Reading a minibinder interface on a bacterial phosphoglycolate phosphatase

The starting design is a 64-residue minibinder that lays its first two helices against a phosphoglycolate phosphatase from Eubacteriales. All structures and binding effects described here come from computation, and none is an experimental measurement.

Target sequence: MKKTVLFDLDGTLLDTLGDLAAGVNHVLSGFSFPQRTREEIRSFIGNGVPTLLRRSLPAGVSEDTVSRAISDFTAYYLAHICDNTVPYPGIPELLAALKRDGVNVGIVSNKKNEATRLICEKLLGGLYDYAHGAANEDERKPKPDMVYDAMAHFGASKDETVYVGDSNVDIETAWNAGIDCISVTWGYRDKAALEKAGATAFAEDAKQLPALLKAL

Starting binder sequence: MTKWRLVRAQRRSQDSGDPELQQALRAFYFNEMSKAEFKRAVLAAKERHGGKLPPALLEYVDSL

Backbone model:
Amino acid sequence: MKKTVLFDLDGTLLDTLGDLAAGVNHVLSGFSFPQRTREEIRSFIGNGVPTLLRRSLPAGVSEDTVSRAISDFTAYYLAHICDNTVPYPGIPELLAALKRDGVNVGIVSNKKNEATRLICEKLLGGLYDYAHGAANEDERKPKPDMVYDAMAHFGASKDETVYVGDSNVDIETAWNAGIDCISVTWGYRDKAALEKAGATAFAEDAKQLPALLKAL
Amino acid sequence: MTKWRLVRAQRRSQDSGDPELQQALRAFYFNEMSKAEFKRAVLAAKERHGGKLPPALLEYVDSL
């Protein structure tokens, strides 16, 4: 059994799409811009808030509008962070079982660190040992820096650590860190997209993760 | 052999300082290199290291 498991947050542990979409469409409404569908916003998620907003805004908007949209989104999202967000099915049970088995449970996200700590405390309190989001752009995934910080916190070796995520960014992060990666298929990318991105180990629901952790 | 073992080969290639092997491991892992190209790259690395590459990597390549 792997002794340390590091999880992505959005699209892996928590179904955050509803609240992210509400934040995007709140900002768009404030500028009198066309709304985006849930499916469009899902396709825009994964590369951080600036990219999410640039993809959501109409073509040709000024950089000042982009900056205001990002600021407005951030304030709104923090105030509404748990309106619709819930853990995916089986996630609380999985995390509790891992902790009961003495596995180190860490959360590593490109979500802003303040938002990461808040949402994890509210929705996953008592179910993880470490949670850290992005503090600056120099540390953002796919760079391995945040993974190395989490590993240092646990005193974990690369051989006993696995990364679990739902996107190509997570696969690349695990490769850059030199650790194994399991890709979940219930998040924001489908299995075909994950295969194209290099995924080689898949979980189709949370119940499959313990067996995969033993197989690695 | 599973592709997961390439992660361990990547770690070992960093220790040996072979950037060409590192690039090939990454490219093949991410489906940017054909099997034939990868086999050639590993065999070239084997020659550079006097026949000494991790047995697990060579076994994986033989299975392709």

The binder gathers around W175, a tryptophan on a target helix. Binder residues L6, V7 and Q10 reach it from helix 1, and L25, R26, Y29 and F30 from helix 2. Around this cluster, binder R8, R11 and R26 form salt bridges with target D180, D159 and E172, respectively. Near the start of helix 1, binder W4 rests against target T200, A201 and L216.

Each trial mutates the parent, meaning the best design so far, and is compared with it.

Trial 1. What happens with Q10N/L43A, which shortens an amide side chain in helix 1 and trims a leucine in helix 3?

Result: Computed binding goes up sharply, and this design becomes the parent. Like the glutamine, binder N10 lies against target W175 and hydrogen bonds to its backbone, while position 43 makes no lasting target contact in either form. The differences appear elsewhere: binder R11 adds a salt bridge to target D180, and binder Q14 gains hydrogen bonds to target K158 and the N176 backbone. Binder W4 and V7 give up some packing. The shorter amide may let helix 1 settle differently, but neither mutation is tested alone.

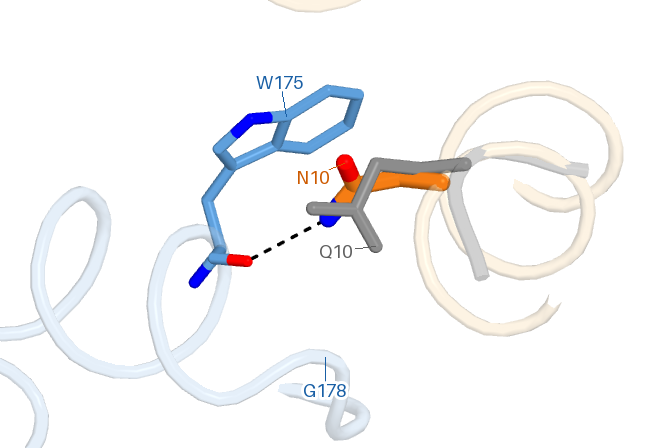
Q10N beside target W175 and G178, with the old side chain in gray, the new one in orange and target residues in blue. These views use one predicted model apiece and draw its polar contacts as dashes; the text follows the consensus of the predictions, so the two can differ.

Trial 2. How does an aromatic ring fare at the same position, in N10F?

Result: The predicted effect is strongly negative. Binder N10 offers target W175 both packing and a backbone hydrogen bond, whereas the variant cannot be placed reliably on the target. A phenylalanine side chain cannot make that bond, and it may also be too bulky here.

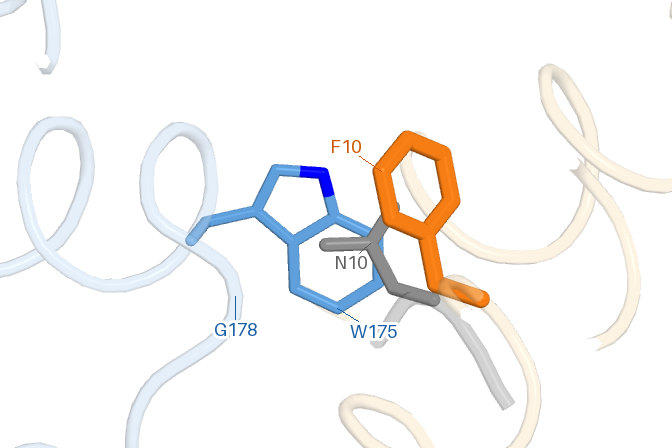
N10F next to target W175 and G178.

Trial 3. What does L6R/R11K do, adding one positive charge to helix 1 and exchanging another?

Result: The design is predicted to bind far worse. In the parent, binder L6 touches target W175, and binder R11 pairs with target D159 and D180. The variant has no dependable bound structure. Either the charge in the nonpolar cluster or the loss of arginine could be responsible.

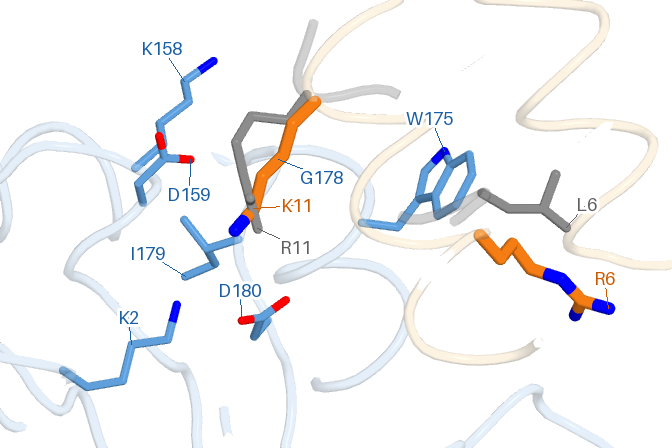
L6R/R11K with target residues including W175, D159 and D180.

Trial 4. What follows from W4M/Q14H, with one mutation toward each end of helix 1?

Result: Computed binding drops steeply. Binder W4 only grazes target T200 in the parent, and methionine similarly grazes T200 and L216. Binder H14 rests against target A177 but lacks the glutamine's hydrogen bonds to K158 and N176. Their loss is a plausible cause, though the two mutations are not separated.

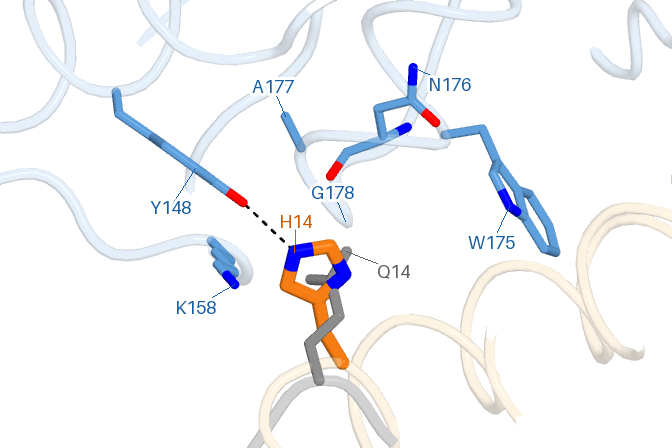
Q14H near target K158, N176 and A177.

Trial 5. How does the long, positive side chain of Q14R compare with glutamine?

Result: It is predicted to destabilize the complex greatly, and no trustworthy pose emerges. Glutamine can accept a hydrogen bond from target K158 while donating one to the N176 backbone. An arginine side chain only donates, and its charge might repel the lysine.

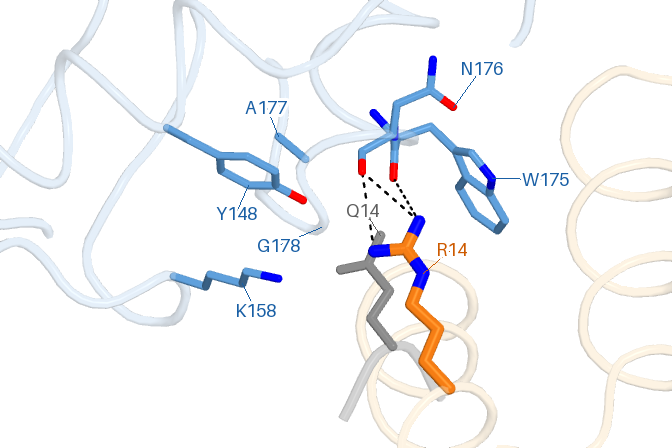
Q14R with target Y148, K158 and N176 nearby.

Trial 6. What about M1H/Q14T, which changes the first residue and puts a short polar side chain at 14?

Result: This pair is predicted to bind much worse. Binder M1 only brushes target T200, and neither new residue holds a steady contact. Threonine is probably too short to span target K158 and N176. That would fit the other replacements of binder Q14, although M1H may contribute.

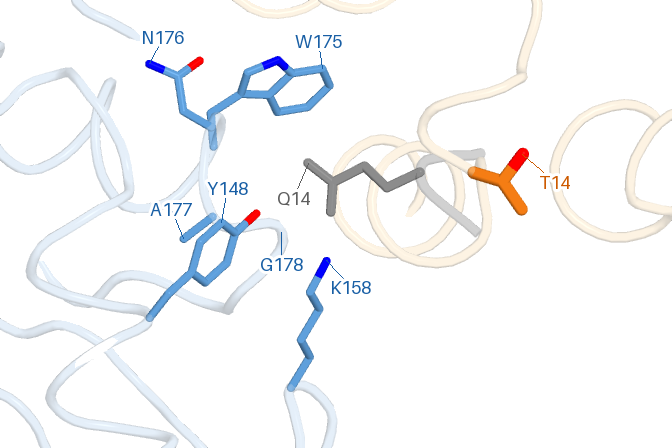
Q14T shown with target K158, N176 and neighboring residues.

Trial 7. What happens when W4R trades a large aromatic side chain for a flexible, charged one?

Result: Computed binding goes up, and W4R joins Q10N/L43A in the parent. Where the tryptophan hardly reaches target T200, binder R4 lies against L216, the last residue of the target chain. Arginine may suit this edge because its carbon stem can pack while its charged tip stays in water.

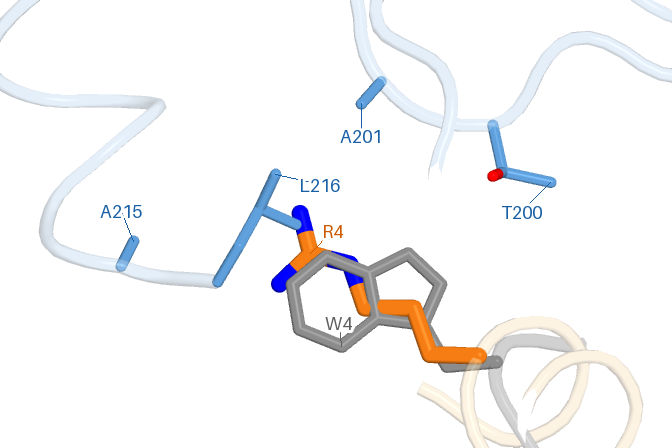
W4R beside target T200, A201, A215 and L216.

Trial 8. What is the effect of Y29G, which removes a side chain from helix 2?

Result: The predicted effect is large and negative. Binder Y29 leans on target W175 and hydrogen bonds to the G198 backbone, and without it no reliable complex is found. Glycine probably leaves a gap beside the tryptophan and may also loosen the helix.

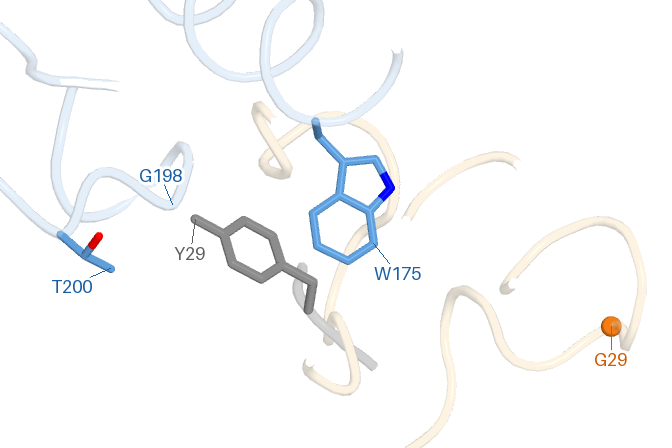
Y29G laid onto the parent's pose, with target W175, G198 and T200.

Trial 9. How does V7A/R26M fare, with a smaller residue in helix 1 and an uncharged one in helix 2?

Result: Computed binding falls a long way. Both original residues touch target W175, and binder R26 also pairs with target E172. The variant's placement is uncertain, but alanine offers less packing surface and methionine cannot form a salt bridge, so either could contribute.

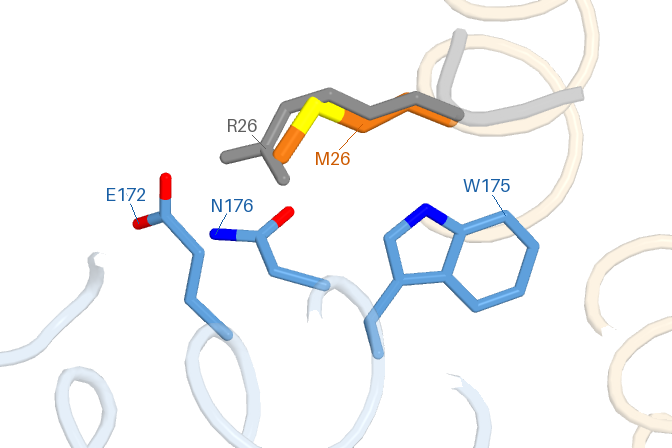
R26M near target E172, W175 and N176.

Trial 10. What does R11K do on its own, keeping the charge but changing its shape?

Result: It is predicted to destabilize the complex severely, leaving no convincing pose. Binder R11 bridges target D159 and D180, hydrogen bonds to the G178 backbone and lies along K158. Lysine's single amino group probably cannot serve all the partners of arginine's broad guanidinium group. This mutation could also be enough to explain trial 3.

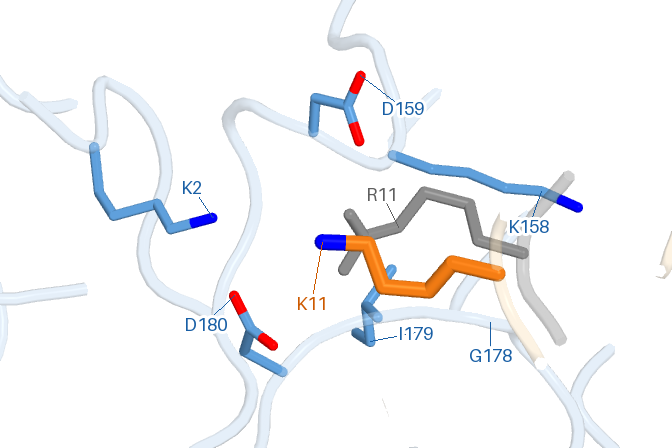
R11K among target K158, D159, G178 and D180.

Trial 11. What does the same exchange do in helix 2, as R26K?

Result: The design is predicted to bind better, and R26K is carried into the parent. Binder K26 keeps the salt bridge to target E172 and the contact with W175, adding packing against E172 and a hydrogen bond to N176. Lysine may fit this spot more neatly, although arginine makes those same contacts in the starting design, so they are only a partial explanation.

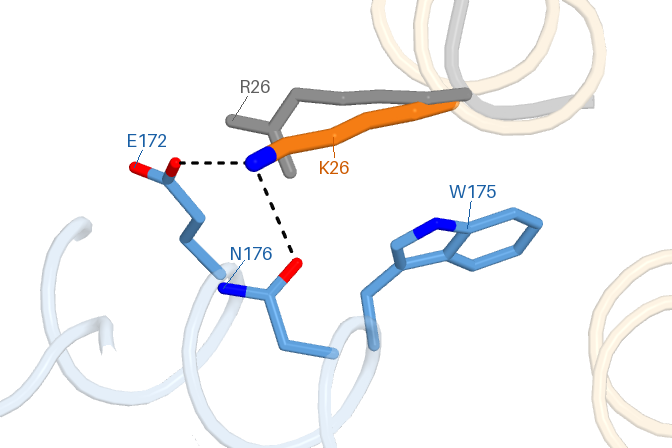
R26K beside target E172, W175 and N176.

Trial 12. What comes of V7L, which adds one carbon to a nonpolar side chain?

Result: Computed binding goes down. Valine and leucine both sit against target W175, so the contacts do not explain the difference.

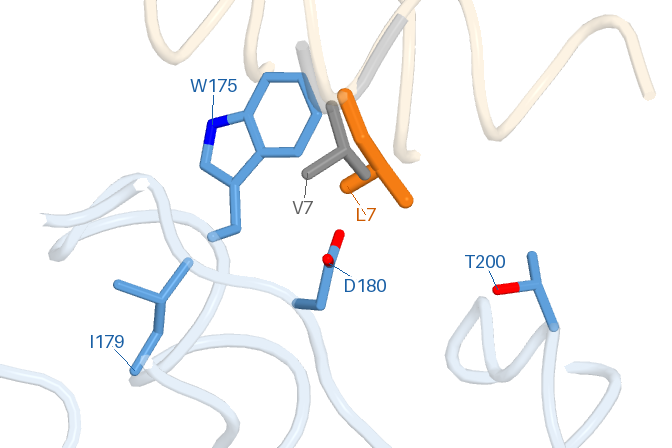
V7L with target W175, I179, D180 and T200.

Trial 13. How does the complex respond to the charge reversal R11E?

Result: The variant is predicted to bind far worse and has no well-defined pose. Glutamate replaces the arginine that pairs with target D159 and D180, likely turning attraction into repulsion. The nearby positive charge of target K2 apparently does not compensate.

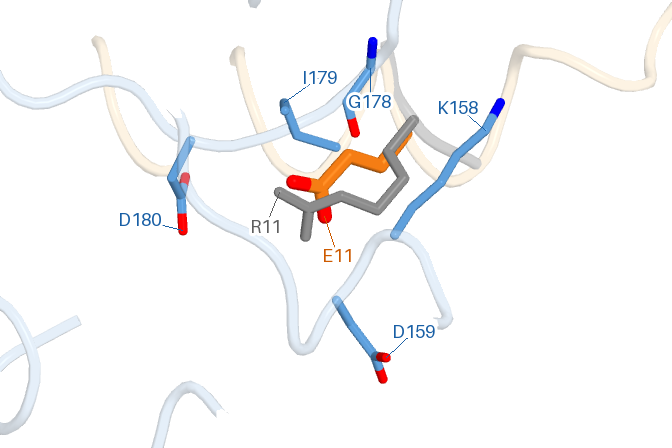
R11E near target K158, D159, G178 and D180.

Trial 14. What does T2S do by removing a methyl group at the start of helix 1?

Result: The predicted effect is roughly neutral, and the parent keeps T2. Neither side chain makes a persistent contact with the target.

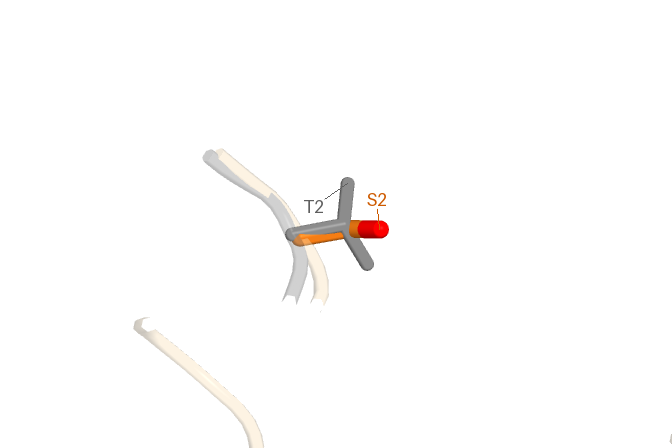
T2S, with no target residue close enough to be drawn.

Trial 15. What happens with R11Y, which offers a ring and a hydroxyl group in place of the charge?

Result: Computed binding decreases greatly, and the binder cannot be positioned with confidence. Tyrosine can pack and hydrogen bond, but it cannot replace the salt bridges to target D159 and D180. Together with lysine and glutamate, it suggests that this site needs both the charge and the shape of arginine.

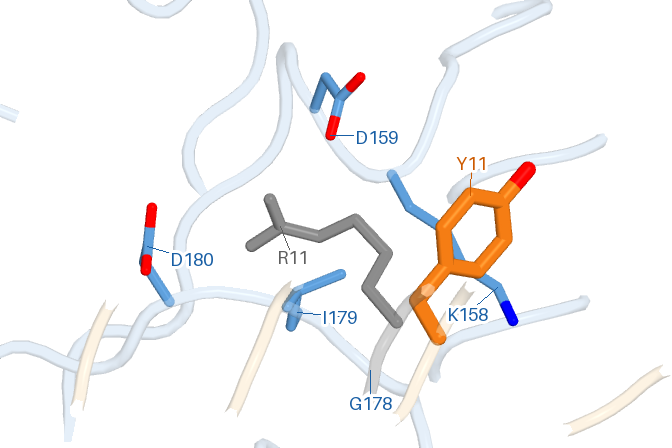
R11Y alongside target D159, G178 and D180.

The best design overall is the one from trial 11, carrying W4R/Q10N/R26K/L43A. It is predicted to bind far better than the start, with a confidently modelled interface. In that model, binder R4 hydrogen bonds to the backbone of target A215, and binder R12 joins R11 in pairing with target D159.

Final binder sequence: MTKRRLVRANRRSQDSGDPELQQALKAFYFNEMSKAEFKRAVAAAKERHGGKLPPALLEYVDSL

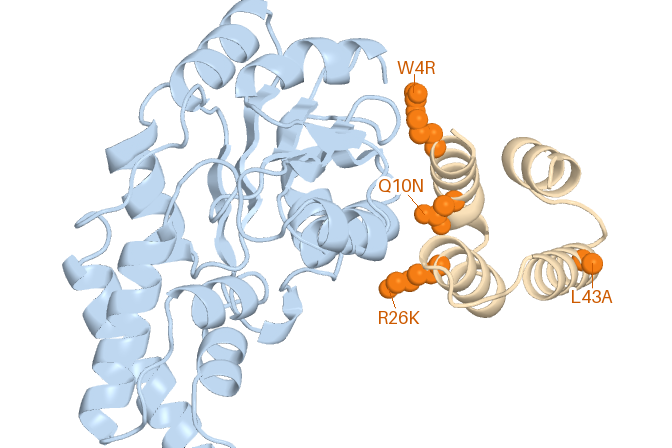
The final complex, with the target in pale blue, the binder in pale orange and side chains that differ from the start as orange spheres.

The predictions favor a binder that surrounds target W175 with nonpolar and aromatic side chains, here L6, V7, L25, Y29 and F30. Around them, they favor closely fitted polar residues on the binder: a small amide at 10 for the target's W175 backbone, arginine at 11 for D159 and D180, glutamine at 14 for K158 and N176, and lysine at 26 for E172. At the edge, arginine is preferred to tryptophan at binder position 4. The predictions argue against phenylalanine at 10, leucine at 7, glycine at 29 and the tested replacements of R11 or Q14. Keeping the charge is no guarantee, since exchanging arginine for lysine raises computed binding at 26 and sharply lowers it at 11.